# Nanobody design against a bacterial DUF4143 domain-containing protein

Target sequence: MGGAFFEGWVVGETVKAFASLGRKADIYYWRSHDGLEVDLLIQIGTKIHPVEIKLTATPTPHHLKPLNSFRKLAGKDAAEKGLLVCRVKEMKPLPENNLALPWHEFPKWLRGELEKA

Starting nanobody, numbered sequentially: EVQLLESGGGLVQAGDSLRLSCAASGRTFSIEIVGWFRQAPGKEREFVAAIYWGDGSTYYADSVKGRFTISRDNAKNTVYLQMNSLKPEDTAIYYCAATEDYMLGITYLPSLYHYWGQGTQVTVSS

The two are predicted to dock like this:
Amino acid sequence: MGGAFFEGWVVGETVKAFASLGRKADIYYWRSHDGLEVDLLIQIGTKIHPVEIKLTATPTPHHLKPLNSFRKLAGKDAAEKGLLVCRVKEMKPLPENNLALPWHEFPKWLRGELEKA
Amino acid sequence: EVQLLESGGGLVQAGDSLRLSCAASGRTFSIEIVGWFRQAPGKEREFVAAIYWGDGSTYYADSVKGRFTISRDNAKNTVYLQMNSLKPEDTAIYYCAATEDYMLGITYLPSLYHYWGQGTQVTVSS
């Protein structure tokens, strides 16, 4: 399973979650001038949630750099947590207020965030 | 390394038109997006319009769609905001802003812009 398919699935689930509420998906993209890239930003309420998507069971600090950089730049407009959707077995906290999320739990996580907003 | 200077503000009557200019100098080739923001007294700075330097794509706040047009003149390194059918609610200090970052769909967030002009006052009286 390639990374593009994995990203496509996450984006597809995002579109479906918004559609179930009668809404167009509020999804966006950012790339810093020095090469850090967050392929998926999701607006939920007033906050932008940066989401990295990786085919890995073992998150590393470099996976978190784009999440951290975006949240620092966006300040109060960013969600408190960056999200790494990956192949961990269970949801777990990561350094600098990030969260590792098993890919199959992403739709439930997104629905929960949308309901809180 | 990028400097922005707004001009063209003033006092006008409701229904009038006004054109603002934002002259960019310095490392202008590194700019990816230029935006216009405005701030009325006691309010937070709000998005007005943005233009991408690469392909010229434009985005507008709903409150100004159909009335305002953002454009650019590459030869002069200048971005314009044509404001038609002005209303008293358009009264604000208008700021030009630029970023070297690329972004899609979030051009409305002021926090993502690195460079800011000093602003030009637009006052619309009834």

All structures and binding effects here were predicted; none of the nanobodies was made or tested.

## Binder position 106 and target Tyr28

Replacing binder Ile106 with Asn made binding far less likely, by the model, and the starting design remained the incumbent. The isoleucine, in CDR3, had rested against target Tyr28, which asparagine only grazed. A polar amide was probably a poor substitute for hydrocarbon beside that ring.

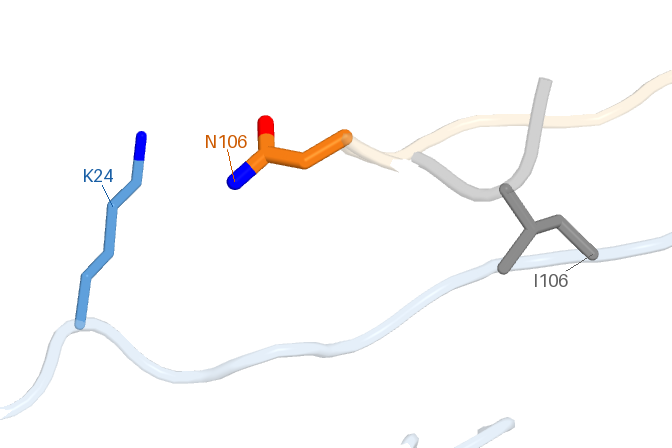
Ile106 to Asn near target Lys24, with the old binder overlaid on the new pose, the old side chain gray, the new orange and the target blue. Only one of the repeated predictions is pictured each time, with dashes for its possible hydrogen bonds; the discussion ignores those that don't recur across predictions.

With Ile106 to Leu, the model rated the nanobody more likely to bind, and this mutant became the incumbent. Leucine kept the contact with target Tyr28 and also reached Ile48, suggesting that its different branching fitted this hydrophobic surface better.

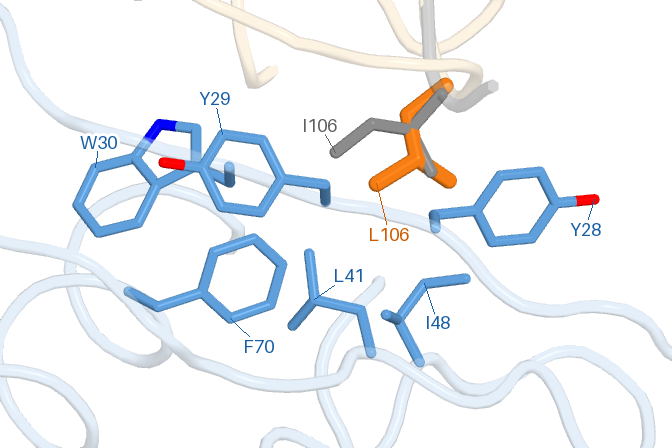
Ile106 to Leu among target residues including Tyr28, Leu41 and Ile48.

## CDR2 and the CDR3 stretch along target residues 28–33

Gly54 to Arg, in the binder's CDR2, left the predicted likelihood of binding about the same and was not kept. Neither residue made a stable contact with the target.

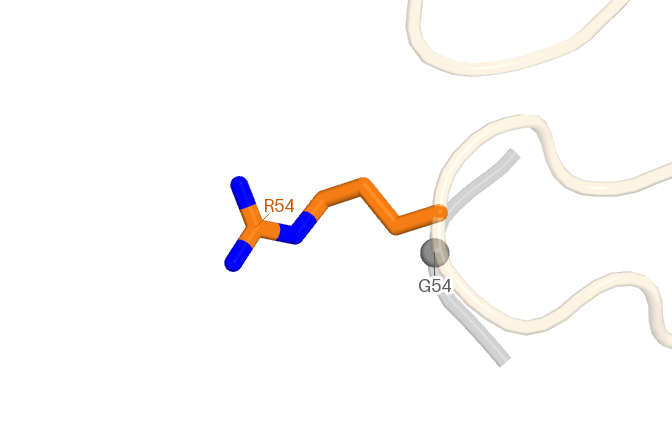
Gly54 to Arg, with no target residue close enough to draw.

Changing binder Asp101 to Gly gave a mutant far less likely to bind, by the model, and it was dropped. The aspartate had lain against target Trp30 and Ser32 and hydrogen-bonded to Trp30 and His33, including the His33 backbone. Glycine has no side chain to do this, a plausible cause, although the mutant's placement was too uncertain to read its contacts.

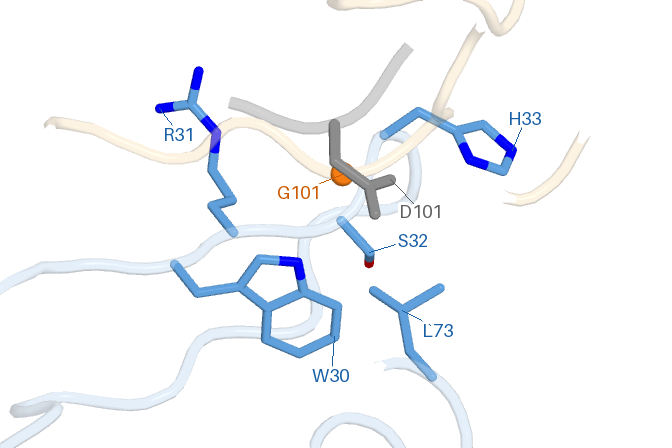
Asp101 to Gly, with target Trp30, Ser32 and His33.

Binder Leu104 to Asn raised the modelled likelihood of binding and was carried forward. Leucine had touched target Tyr29 and paired with it backbone to backbone. Asparagine still touched Tyr29 and hydrogen-bonded to its backbone, and added contact with Tyr28. Engaging both tyrosines may explain the gain, and an amide can suit a strand's polar edge.

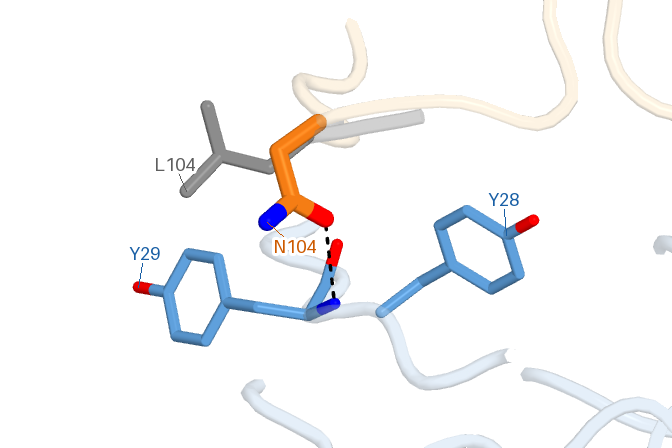
Leu104 to Asn beside target Tyr28 and Tyr29.

Back in CDR2, the Trp53 to Arg mutant was predicted to be about as likely to bind as the incumbent, which stayed. Neither the aromatic ring nor the charged replacement engaged the target consistently.

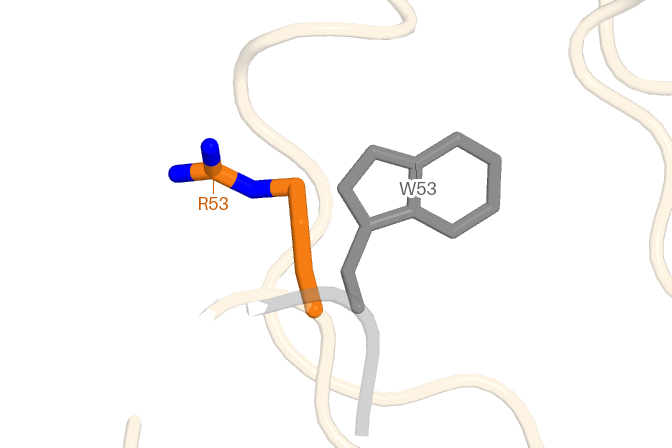
Trp53 to Arg, with no target residue within drawing range.

Gly54 to Arg, repeated on the binder now carrying Asn104, again made no appreciable difference to the prediction and was set aside. The position still lacked a lasting partner on the target.

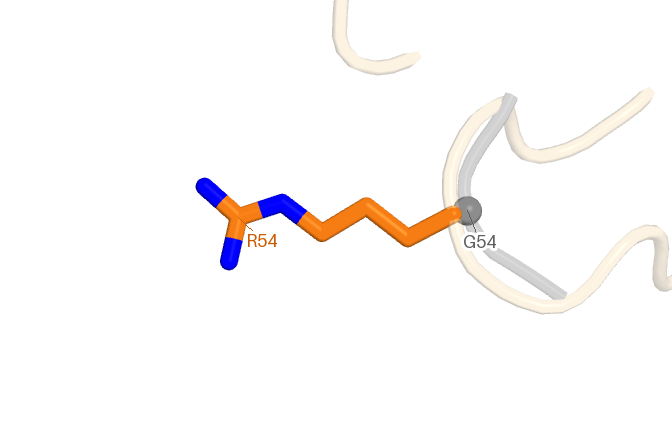
Gly54 to Arg, with no target residue near enough to show.

## The target helix and the Trp30 surface

The CDR3 replacement Ser111 to Gly made binding more likely, by the model, and joined the incumbent. Serine had touched target Ala74 and hydrogen-bonded to its backbone and to Asp77; glycine merely brushed Leu73. Binder Leu112 also lost contact with Ala74, but binder Met103 gained target Leu41, Phe70 and Leu73. Removing the side chain may have let the loop settle in a way that outweighed the lost hydrogen bonds.

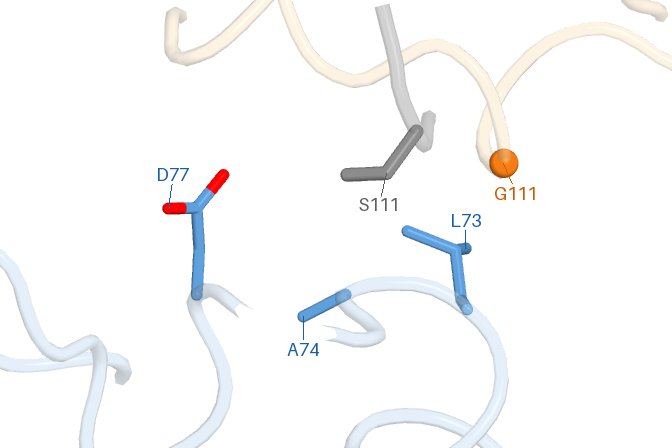
Ser111 to Gly beside target Leu73, Ala74 and Asp77.

Binder Met103 to Phe sharply lowered the predicted likelihood of binding, so methionine stayed. It had reached target Trp30, Leu41, Phe70 and Leu73, whereas phenylalanine met only Trp30, and binder Leu109 lost its contact with Leu73. Both side chains are hydrophobic, so shape was the likelier problem: a rigid ring may not fit where a flexible chain did.

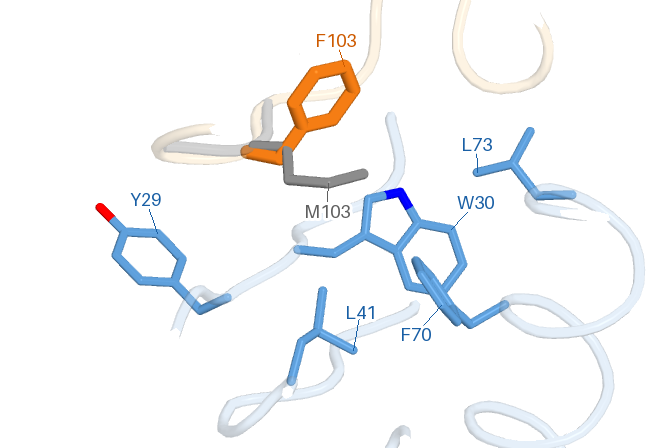
Met103 to Phe, with target Trp30, Leu41, Phe70 and Leu73.

## Around target Arg31 and His33

The model found binding about equally likely after binder Tyr102 to Met, and the incumbent stood. Methionine gave up packing against target Arg31 but kept the Tyr29 contact and the main-chain hydrogen bond to Arg31, which needs no aromatic ring.

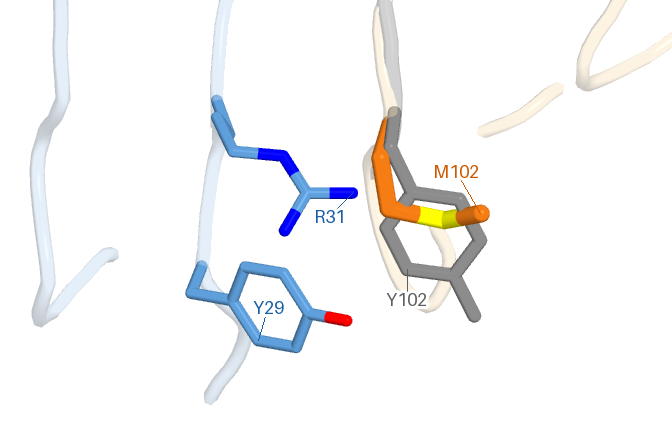
Tyr102 to Met beside target Tyr29 and Arg31.

In CDR1, Glu32 to Asp left the modelled chance of binding essentially unchanged and was not adopted. Glutamate had only skimmed target Arg31, so the shorter aspartate, which held no consistent contact, apparently had little to lose.

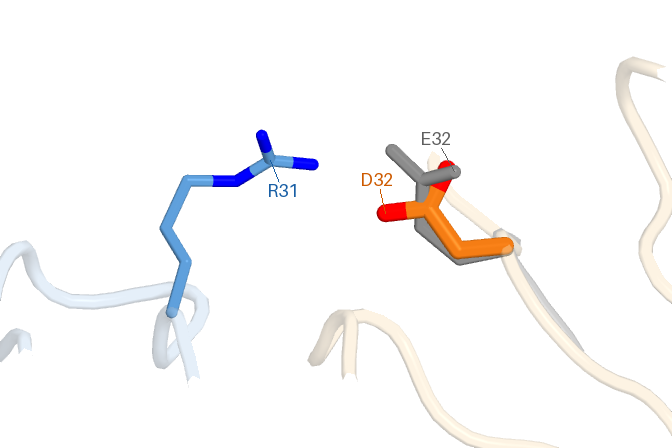
Binder Glu32 to Asp near target Arg31.

With Asp101 to Thr, the nanobody was far less likely to bind, by the model, and aspartate was retained. Threonine still lay against target Trp30 and Ser32 but lost the hydrogen bonds to Trp30 and His33. Binder Glu100 also parted from His33, and Met103 from target Phe70 and Leu73. Together with the glycine mutant, this suggested that the site depended on the carboxylate's hydrogen bonds.

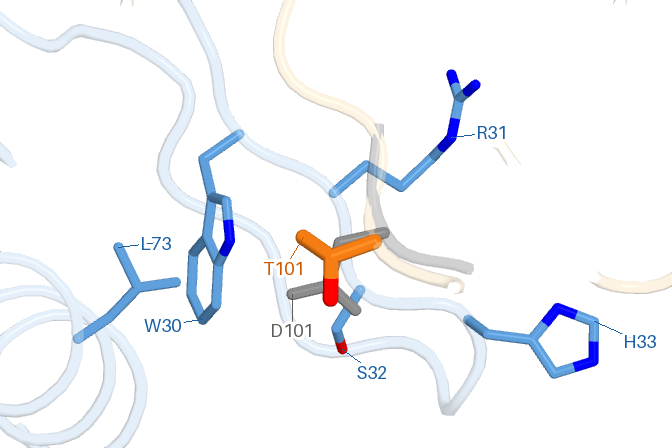
Asp101 to Thr, with target Trp30, Ser32 and His33.

His114 to Asn, late in CDR3, hardly moved the predicted likelihood of binding and was left out. Histidine had rested on target His33, which asparagine scarcely reached. Packing of binder Asp101 against target Trp30, and of binder Tyr102 against target Arg31, also lapsed without evident cost.

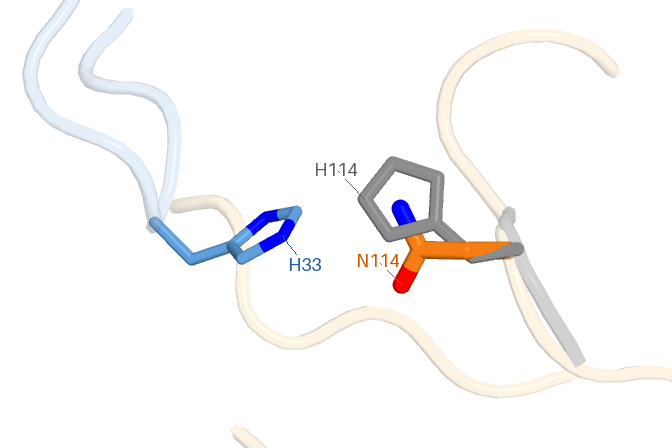
His114 to Asn beside target His33.

## The CDR3 tyrosines facing target Gln43 and Arg31

Binder Tyr108 to Arg was, by the model, about as likely to bind as the incumbent and did not displace it. Both side chains hydrogen-bonded to target Gln43, so either long, polar-tipped residue seemed adequate.

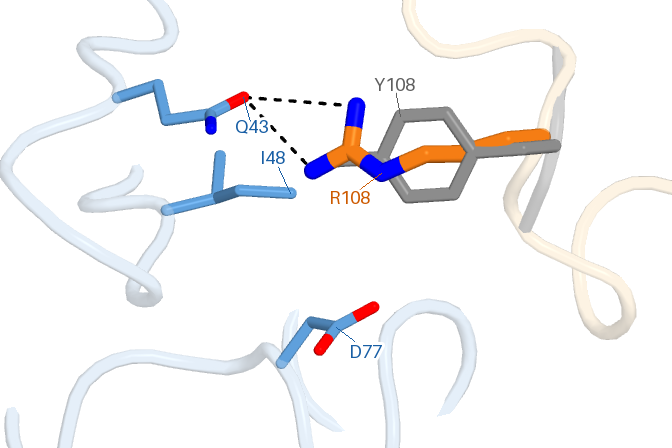
Tyr108 to Arg, with target Gln43, Ile48 and Asp77.

Replacing binder Tyr102 with Ser left binding about as likely in the model, and tyrosine stayed. Serine lost the packing against target Tyr29 and Arg31 but, like methionine, preserved the main-chain bond to Arg31. Binder Met103 also lost target Leu41, Phe70 and Leu73. Since that carried no clear penalty, those contacts alone could not explain the results at positions 103 and 111.

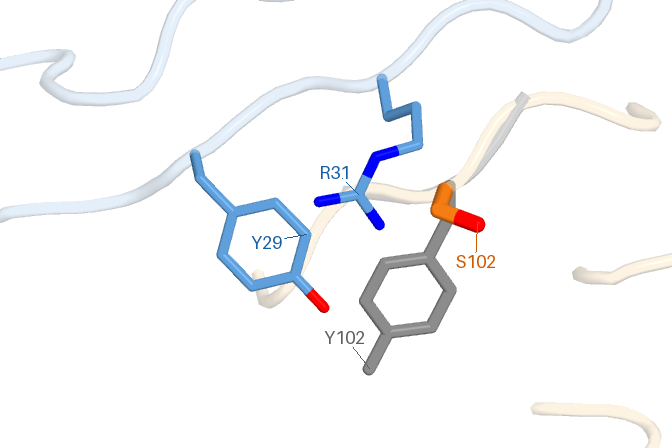
Tyr102 to Ser beside target Tyr29 and Arg31.

## The whole interface

The best design combined Ile106 to Leu, Leu104 to Asn and Ser111 to Gly. By the model, it was far more likely to bind than the start, and its interface was predicted with confidence.

Final nanobody: EVQLLESGGGLVQAGDSLRLSCAASGRTFSIEIVGWFRQAPGKEREFVAAIYWGDGSTYYADSVKGRFTISRDNAKNTVYLQMNSLKPEDTAIYYCAATEDYMNGLTYLPGLYHYWGQGTQVTVSS

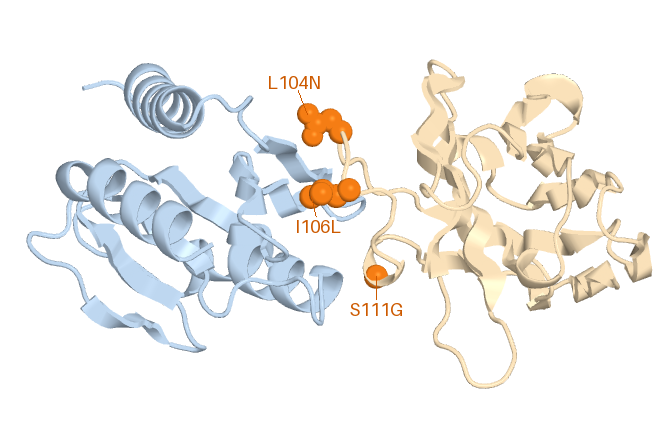
The final complex, with the target pale blue, the binder pale orange and the side chains changed from the start as orange spheres.

The predictions favored an interface carried by CDR3, running along target Tyr28 to His33 and reaching the helix around Leu73. On the binder, they favored a hydrogen-bonding aspartate at 101, a flexible methionine at 103, asparagine at 104, a hydrophobic leucine at 106 and glycine at 111.

Binder position 102 accepted quite different side chains that kept its backbone hydrogen bond, and 108 accepted tyrosine or arginine. The replacements at 32, 53, 54 and 114 offered no predicted gain. Binder Glu100, Leu109 and Leu112 also touched the target, and framework Glu44 formed a salt bridge with target Lys76, but none was varied, so their importance remained unknown.

The predictions argued against glycine or threonine at binder position 101, phenylalanine at 103 and asparagine at 106.